The binder, an antibody Fv, covers an acidic stretch of strand and neighbouring loops on a CPXCG motif-containing cysteine-rich protein from Pseudomonadota. All structures and binding verdicts here come from computation, not experiment.

Target: MKELTEKSISCPYCGETIEVLIDSTDLDEEYIEDCQVCCKPINFLVSESIDGEITVSVYSEDDAY

Starting binder: VH: EVQLVESGGGLVQPGGSLRLSCAASGFTFNYGYMHWVRQAPGKGLEWVAEFRYVTGSSYYADSVKGRFTISADTSKNTAYLQMNSLRAEDTAVYYCARGKSNPDRPMYRGPLAYWGQGTLVTVSS VL: DIQMTQSPSSLSASVGDRVTITCRASQSIISLLAWYQQKPGKAPKLLIYSASKLQSGVPSRFSGSRSGTDFTLTISSLQPEDFATYYCQQDFGNLRTFGQGTKVEIK

The two are predicted to dock like this:
């Protein structure tokens, strides 16, 4: 059974707080989900904290490397 | 089993209009993205349009913006491409395609994992 | 908008050859690039997404890599069923764009 973690993030474009689901099997993966409010493409990077907690970084298209 | 079947292609004169349909089965039409991609005879692939089910938003290639409209009817599991002011360079096989998707992540932008077999549109006098 | 420049436009190869196809993006797309295979009269088929991730059911002889804005599809040992046209596509912006394609022909 996949384990899904709900996270609140702030859209880097419009500032709205949105709820997203993070799949723990996506560790170290980059992907795009569009903001449900402003429709702009949010870059996601799933990672693991020192404590083993699944975390997510979000950034705009302008901040991409 | 995911299936996409295009229809509505045919011969049309320049300046004319045509509506393509993409009948879909094997997934739920309330999340993810539907696309139209075309291929002129002997040429490469050209992305045309995208429809986002959750927001109802649509996006278009510059070559068709203002002339084509993508839409969907979720009650009929069908996406559409309305093509107006058709030109000879619009002659192509039109594919509908659905992005790789996950119902738990309805705004996920996936690569084009599912394709129909295409419908030919010929714009000629 | 993002332009995808694909090279070569065609190549001839023998069964067993290592084949390399490249795409260059006109700006950063991070790793959001997909590779497709198309045989004559058929719809395209997804091979690689996110630059290097193998789609389910695709043979492991296909691989993808990224160096900055340059992306590479590699077929480690070409098989008879691999003679086809290959396209890259960026998945980064609101507009998606394909490269112009690379036709892989039997020598």
């Amino acid at each position: 059974m996949k384990e899904l973690t709900e996270k609140s993030i702030s859209c880097p474009y419009c500032g709205e707080t949105i709820e997203v689901l993070i799949d723990s099997t996506d560790l170290d993966e980059e992907y795009i989900e569009d903001c449900q409010v402003c429709c702009k493409p949010i870059n996601f990077l799933v990672s693991e904290s020192i404590d083993g907690e699944i975390t997510v970084s979000v950034y705009s298209e302008d901040d991409a490397y | 089993e995911v299936q996409l079947v295009e229809s509505g292609g045919g011969l049309v004169q320049p300046g004319g209009s045509l509506r393509l349909s993409c009948a879909a089965s094997g997934f739920t039409f309330n999340y993810g993205y539907m696309h139209w991609v075309r291929q002129a005879p002997g040429k490469g692939l050209e992305w045309v349009a995208e429809f986002r089910y959750v927001t109802g938003s649509s996006y278009y290639a510059d070559s068709v913006k203002g002339r084509f409209t993508i839409s969907a009817d979720t009650s009929k599991n069908t996406a559409y491409l309305q093509m107006n002011s058709l030109r000879a360079e619009d002659t192509a096989v039109y594919y509908c395609a659905r992005g790789k998707s996950n119902p738990d992540r309805p705004m996920y932008r996936g690569p084009l994992a599912y394709w129909g077999q295409g419908t030919l549109v010929t714009v000629s006098s | 908008d993002i332009q995808m420049t694909q090279s070569p436009s065609s190549l001839s190869a023998s069964v067993g050859d290592r084949v390399t196809i490249t795409c260059r993006a006109s700006q950063s797309i991070i790793s959001l690039l997909a590779w497709y295979q198309q045989k004559p009269g058929k719809a395209p088929k997804l091979l690689i997404y996110s630059a290097s991730k193998l789609q389910s059911g695709v043979p492991s002889r296909f691989s993808g890599s990224r160096s900055g804005t340059d992306f590479t599809l590699t077929i480690s040992s070409l098989q008879p069923e691999d003679f086809a046209t290959y396209y890259c596509q960026q998945d980064f912006g609101n507009l998606r764009t394909f490269g112009q394609g690379t036709k892989v022909e039997i020598k």

Numbering is sequential along each chain, and residues without a chain label are the target's. Each mutant is built from and compared with the reference, the best design so far.

Problem 1. Heavy-chain tyrosine 33 to leucine, arginine 105 to isoleucine and tyrosine 108 to phenylalanine alter contacts with Asp34, Asp26/Glu33 and Tyr31, respectively. Does this help or hurt predicted binding?

Solution. It hurts. No reliable pose emerges; removing polar groups from an acidic interface may be responsible.

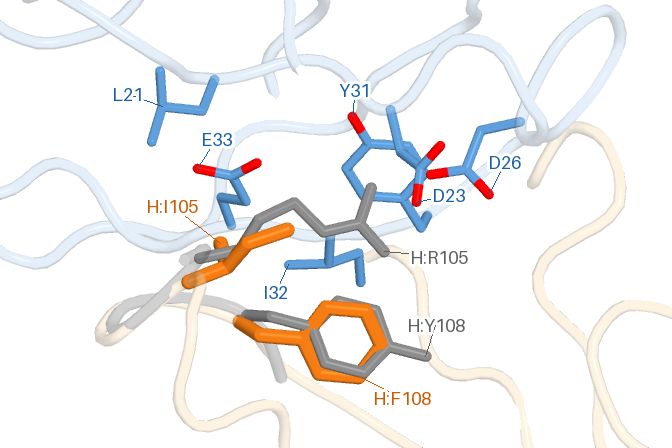
Heavy-chain Ile105 and Phe108 near Asp26, Tyr31 and Glu33, with old side chains gray, new ones orange and target residues blue. Only one of the repeated predictions is pictured each time, with dashes for its possible hydrogen bonds; a bond that most other predictions lack is treated as absent in the text.

Problem 2. Heavy-chain tyrosine 33 to glutamine replaces a hydrogen-bond partner of Asp34; light-chain leucine 32 to tyrosine replaces packing against Ile32. Estimate the effect.

Solution. Predicted binding is maintained. The glutamine loses contact, while the tyrosine hydrogen-bonds to Asn43 and the Tyr31 backbone. Gains may offset losses.

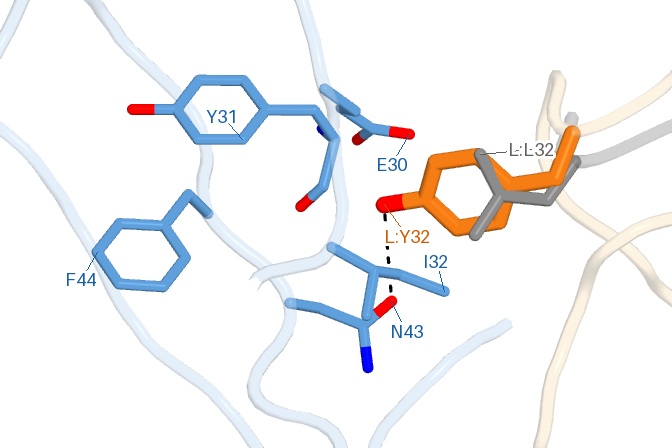
Light-chain leucine 32 to tyrosine, near Tyr31, Ile32 and Asn43.

Problem 3. Heavy-chain threonine 55 to asparagine, serine 57 to glycine and tyrosine 59 to valine change residues that rest on or graze Cys39. Will modelled binding strengthen?

Solution. No, it weakens. The pose is uncertain, but these residues may together shape the loop covering Cys39.

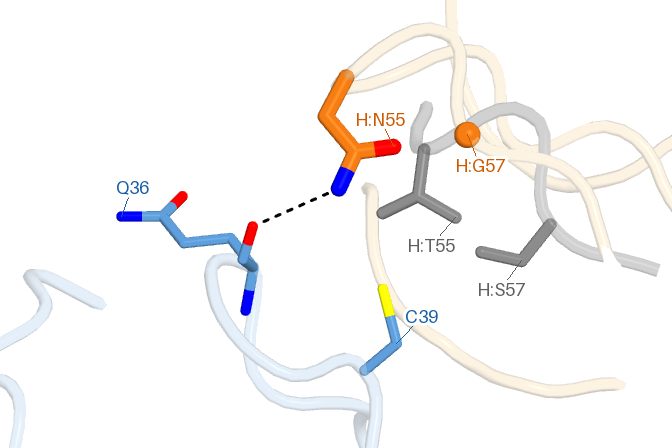
Heavy-chain Asn55 and Gly57 near Gln36 and Cys39.

Problem 4. Heavy-chain methionine 107 to arginine changes a residue lying against Asp34 and Gln36; light-chain phenylalanine 92 to leucine changes one against Glu61 and Ala64. True or false: predicted binding falls.

Solution. False; it is about level, although no dependable pose is available to explain why.

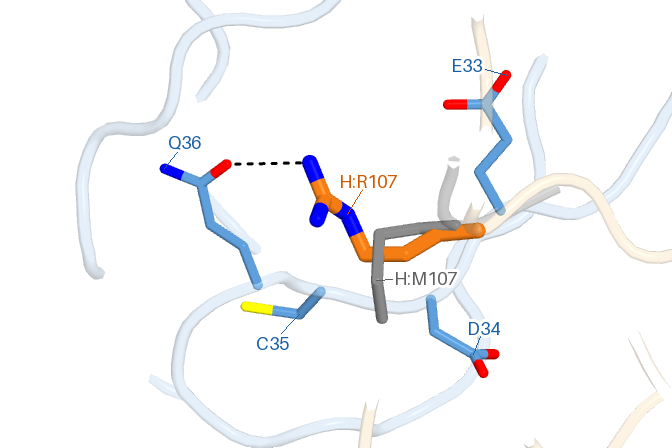
Heavy-chain methionine 107 to arginine, near Asp34 and Gln36.

Problem 5. Heavy-chain arginine 52 to glutamine and arginine 105 to leucine replace salt-bridge partners of Asp34 and Asp26/Glu33. Heavy-chain aspartate 104 to isoleucine and tyrosine 108 to isoleucine alter packing on Leu4 and Tyr31. Improvement or liability?

Solution. A predicted liability, with no trustworthy pose. Lost charge pairing is a plausible cause.

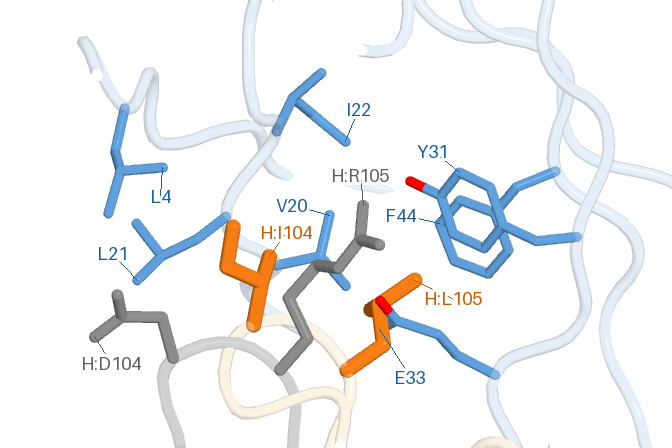
Heavy-chain Ile104 and Leu105, overlaid on the reference pose near Leu4, Tyr31 and Glu33.

Problem 6. Heavy-chain arginine 52 to isoleucine replaces a partner of Asp34 and the Cys39 backbone; heavy-chain serine 57 to asparagine changes a residue grazing Cys39. What happens to binding?

Solution. It is predicted to stay level. Both new residues make only faint contact, so this salt bridge appears dispensable.

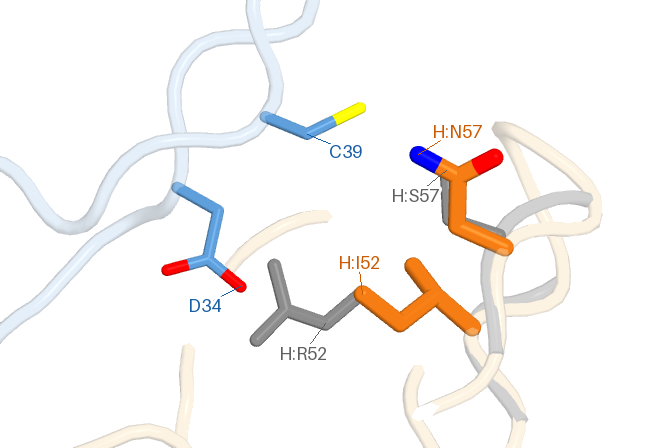
Heavy-chain Ile52 and Asn57 near Asp34 and Cys39.

Problem 7. Heavy-chain serine 57 to asparagine joins light-chain serine 28 to alanine, serine 31 to lysine and phenylalanine 92 to leucine. The serines brush Cys39, Tyr65 and Glu30, respectively; the phenylalanine lies against Glu61 and Ala64. Does this help or hurt?

Solution. It helps predicted binding, and all four mutations enter the reference. Light-chain Ala28 packs against Tyr65 and light-chain Lys31 against Glu30, while light-chain Leu92 keeps its predecessor's partners. Heavy-chain Arg109 loses its Asp34 salt bridge. Closer packing and positive charge beside the acidic strand may both contribute.

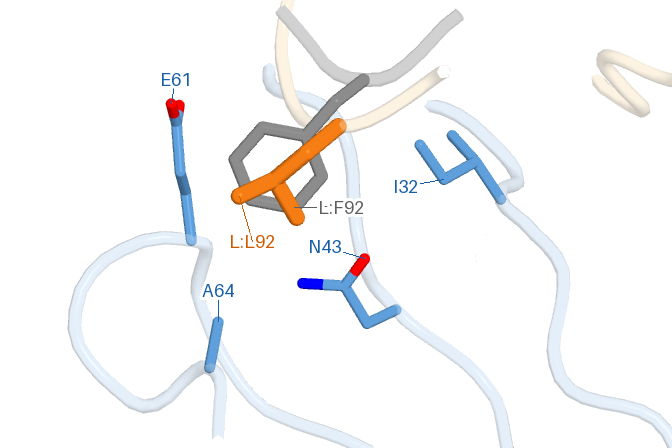
Light-chain phenylalanine 92 to leucine, near Glu61 and Ala64.

Problem 8. Heavy-chain asparagine 102 to aspartate and light-chain aspartate 91 to threonine change residues skimming Lys2 and Ile32. Heavy-chain arginine 105 to glycine replaces a partner of Asp26, Tyr31 and Glu33. Estimate the effect.

Solution. Predicted binding is greatly impaired, and the pose is unresolved. Glycine supplies neither the arginine's charge nor its packing, making it the leading suspect.

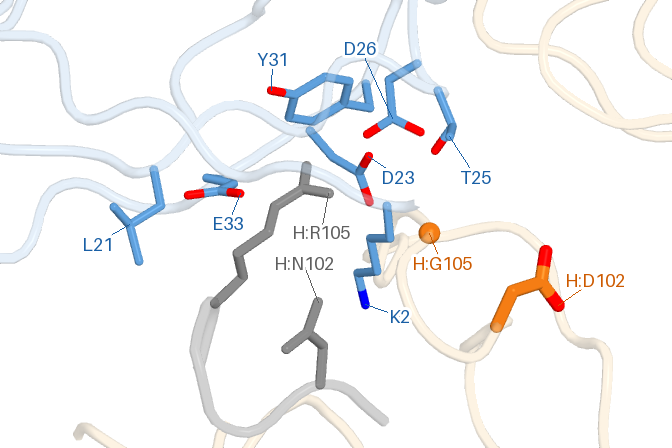
Heavy-chain Gly105 and Asp102, overlaid on the reference pose near Lys2, Asp26 and Glu33.

Problem 9. Heavy-chain serine 58 to threonine changes a noncontacting residue, and heavy-chain aspartate 104 to phenylalanine one against Leu4. Light-chain isoleucine 30 to glycine removes a side chain touching Glu30, Asn43, Tyr59, Ala64 and Tyr65. Will modelled binding strengthen?

Solution. Yes, greatly, and all three are kept. The threonine stays out of contact, the phenylalanine packs on Leu4, and the glycine only brushes the target. Light-chain Arg66 now rests against Tyr65. Relieved crowding or a greasier partner for Leu4 could explain the gain.

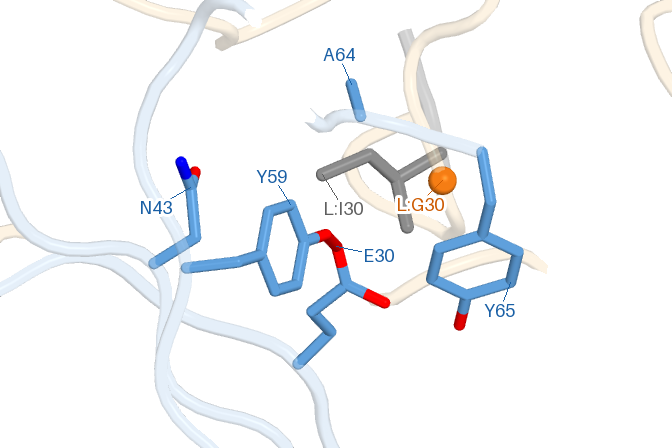
Light-chain isoleucine 30 to glycine, near Glu30, Tyr59 and Tyr65.

Problem 10. Light-chain lysine 31 to isoleucine and tyrosine 49 to phenylalanine change residues against Glu30 and Glu29. True or false: predicted binding falls.

Solution. True, and sharply. Those contacts persist and so do not explain it. Losing a positive charge and a hydroxyl beside the glutamates may matter.

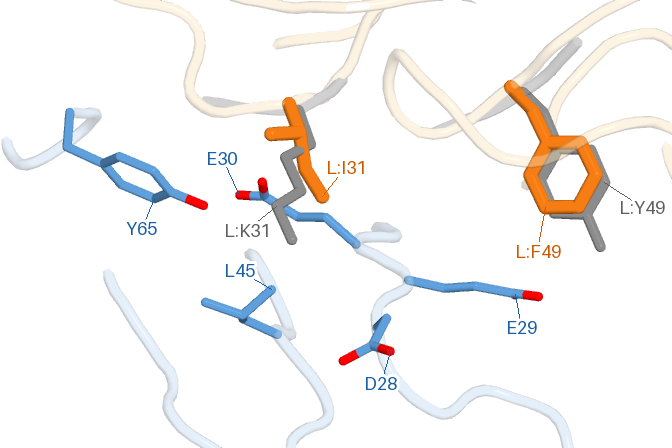
Light-chain Ile31 and Phe49 near Asp28, Glu29 and Glu30.

Problem 11. Heavy-chain leucine 112 to isoleucine and light-chain serine 52 to aspartate change residues without stable target contact. Improvement or liability?

Solution. A predicted improvement, and both are carried forward. Neither new residue engages the target, so contacts offer no explanation.

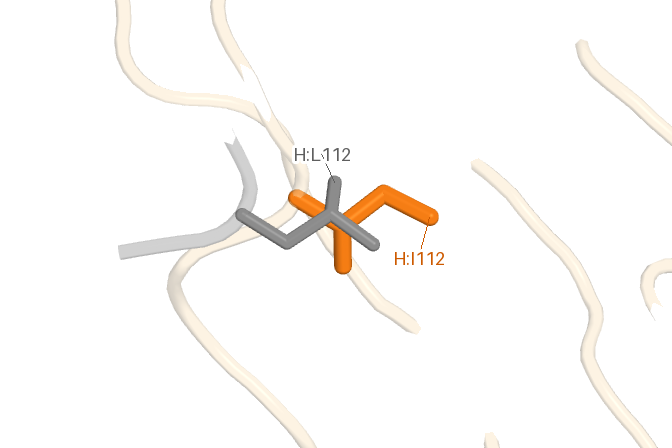
Heavy-chain leucine 112 to isoleucine, with no target residue close enough to draw.

Problem 12. Heavy-chain arginine 52 to proline, asparagine 57 to serine and arginine 105 to glutamine accompany light-chain tyrosine 49 to glycine. The arginines pair with Asp34 and Asp26/Glu33, the asparagine grazes Cys39, and the tyrosine lies on Glu29. What happens?

Solution. Predicted binding deteriorates sharply. The proline and glycine lose contact. The glutamine hydrogen-bonds to Glu33 and the Leu21 backbone, but neutral bonds may be poor substitutes for salt bridges here.

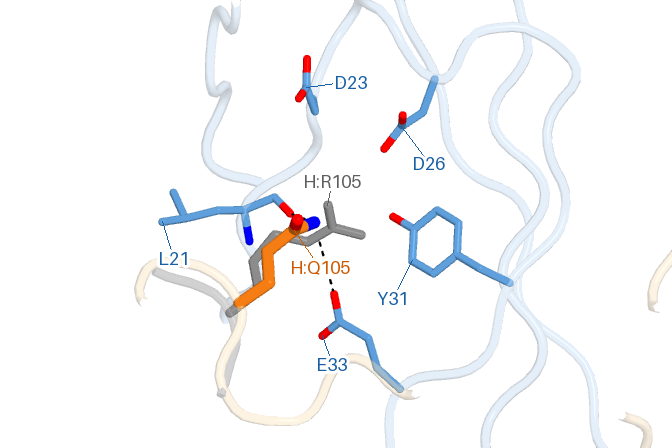
Heavy-chain arginine 105 to glutamine, near Leu21, Asp26 and Glu33.

Problem 13. Heavy-chain arginine 105 to methionine replaces the partner of Asp26 and Glu33. Light-chain serine 50 to asparagine and asparagine 94 to arginine alter a hydrogen bond to the Glu30 backbone and packing on Pro41. Does this help or hurt?

Solution. It badly hurts predicted binding, leaving no credible pose. Methionine offers length without charge, though either light-chain mutation could share the blame.

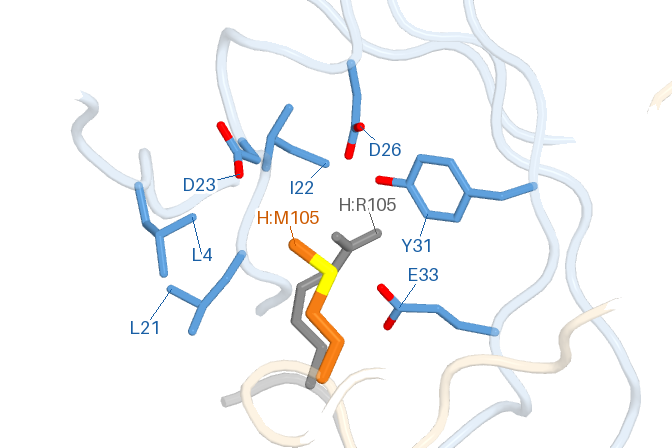
Heavy-chain arginine 105 to methionine, near Asp26, Tyr31 and Glu33.

Problem 14. Heavy-chain tyrosine 33 to proline removes a hydrogen bond to Asp34. Light-chain isoleucine 29 to leucine and aspartate 91 to arginine change residues skimming Ala64/Tyr65 and Ile32. Estimate the effect.

Solution. Predicted binding improves, and all three join the reference. The proline makes no stable contact and the others remain peripheral, but heavy-chain Arg109 regains its Asp34 salt bridge. That, or the more positive charge, may be responsible.

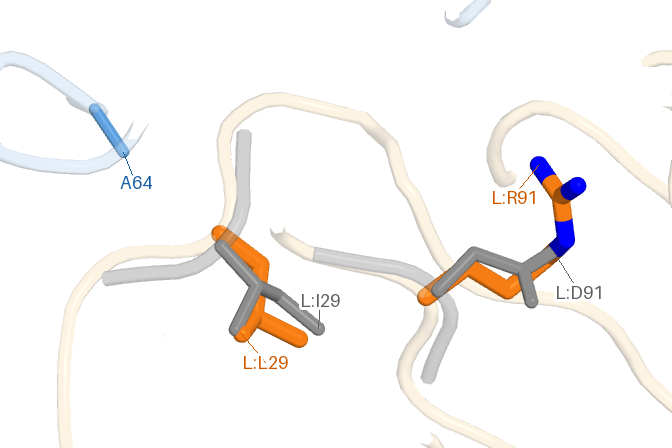
Light-chain Leu29 and Arg91, shown with Ala64.

Problem 15. Light-chain alanine 28 to tryptophan, leucine 29 to isoleucine and glycine 30 to asparagine change the loop beside Tyr65. Light-chain serine 50 to valine replaces a hydrogen-bond partner of the Glu30 backbone. Will modelled binding strengthen?

Solution. No, it weakens greatly, with no reliable pose. Added bulk may crowd the target's tail, and valine has no hydroxyl to bond with.

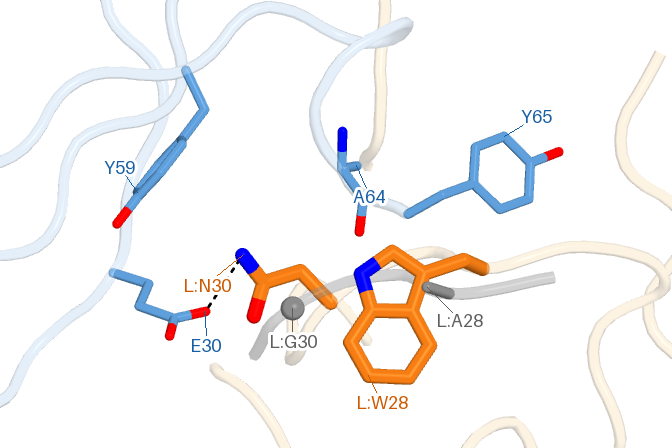
Light-chain Trp28 and Asn30 near Glu30, Ala64 and Tyr65.

Problem 16. Heavy-chain asparagine 102 to leucine changes a residue grazing Lys2. Light-chain leucine 92 to methionine and asparagine 94 to tyrosine alter packing on Glu61/Ala64 and Pro41. True or false: predicted binding falls.

Solution. True. The light-chain contacts persist, but heavy-chain Leu102 disengages and heavy-chain Met107 leaves Gln36, perhaps reflecting a loop shift.

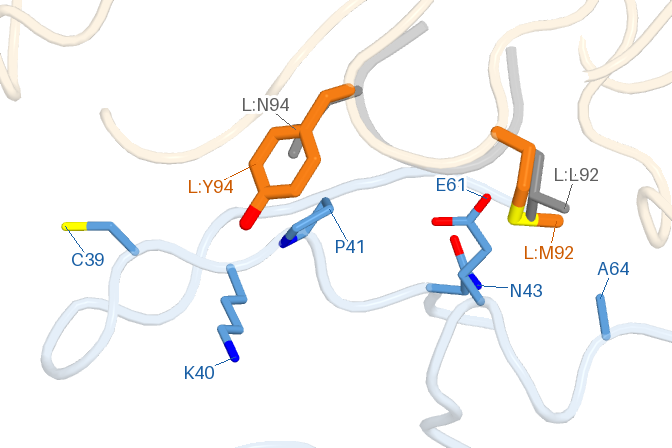
Light-chain Met92 and Tyr94 near Pro41, Glu61 and Ala64.

Problem 17. Heavy-chain threonine 55 to lysine changes a residue against Cys39; heavy-chain arginine 109 to isoleucine changes one bonded to Ile32 and Asp34. Improvement or liability?

Solution. Neither; the prediction is neutral. The lysine hydrogen-bonds to the Gln36 backbone. The isoleucine loses the salt bridge but packs on Asp34 and keeps the backbone bond to Ile32, which may matter more.

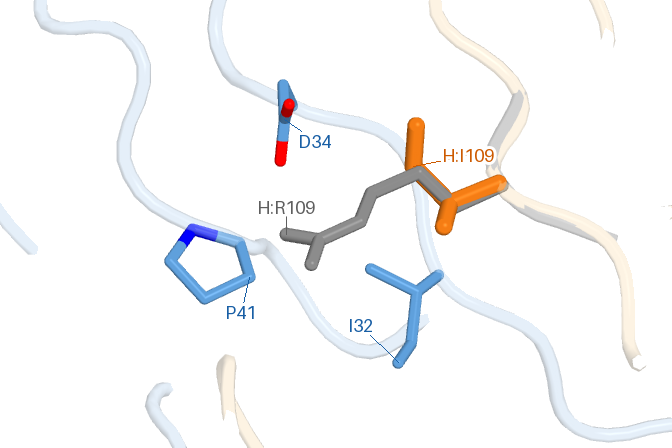
Heavy-chain arginine 109 to isoleucine, near Ile32 and Asp34.

The best design is mutant 14, carrying the mutations from Problems 7, 9, 11 and 14. It has a confidently modelled interface and is predicted to bind far better than the start.

Final binder: VH: EVQLVESGGGLVQPGGSLRLSCAASGFTFNYGPMHWVRQAPGKGLEWVAEFRYVTGNTYYADSVKGRFTISADTSKNTAYLQMNSLRAEDTAVYYCARGKSNPFRPMYRGPIAYWGQGTLVTVSS VL: DIQMTQSPSSLSASVGDRVTITCRASQALGKLLAWYQQKPGKAPKLLIYSADKLQSGVPSRFSGSRSGTDFTLTISSLQPEDFATYYCQQRLGNLRTFGQGTKVEIK

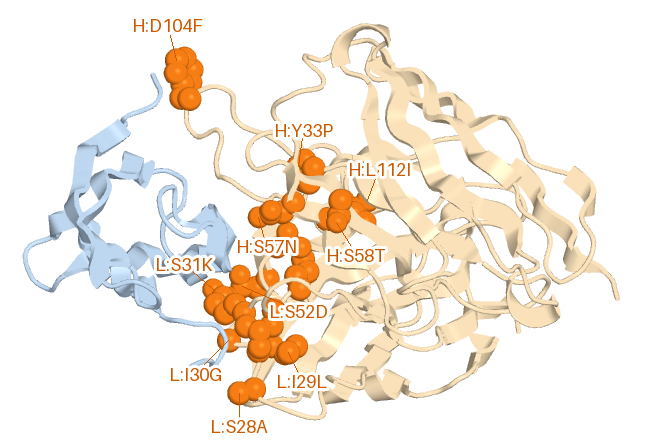
The final complex, target pale blue and binder pale orange, with side chains that differ from the start as orange spheres.

The predictions favor a binder that grips the strand around Glu29 to Asp34. Heavy-chain Met107 and Arg109 bond backbone to backbone with Asp34 and Ile32, while heavy-chain Tyr108 and light-chain Leu32 pack against Tyr31. Heavy-chain Arg105 supplies a long, positive side chain for Asp26 and Glu33; every mutant replacing it fares worse, although it never changes alone. Side-chain bonds to Asp34 seem more negotiable.

Along Leu27 to Glu30, the favored partners are positive or hydroxyl-bearing: light-chain Lys31, Tyr49, Ser50 and Lys53. Near Tyr65, small light-chain residues at 28 and 30 fare best, with light-chain Arg66 holding the tail and light-chain Leu92 covering Glu61 and Ala64. Because mutations come in groups, these preferences are inferences, but the predictions argue against stripping positive charge from heavy-chain 105, making the acidic strand's light-chain partners nonpolar, or crowding the target's tail.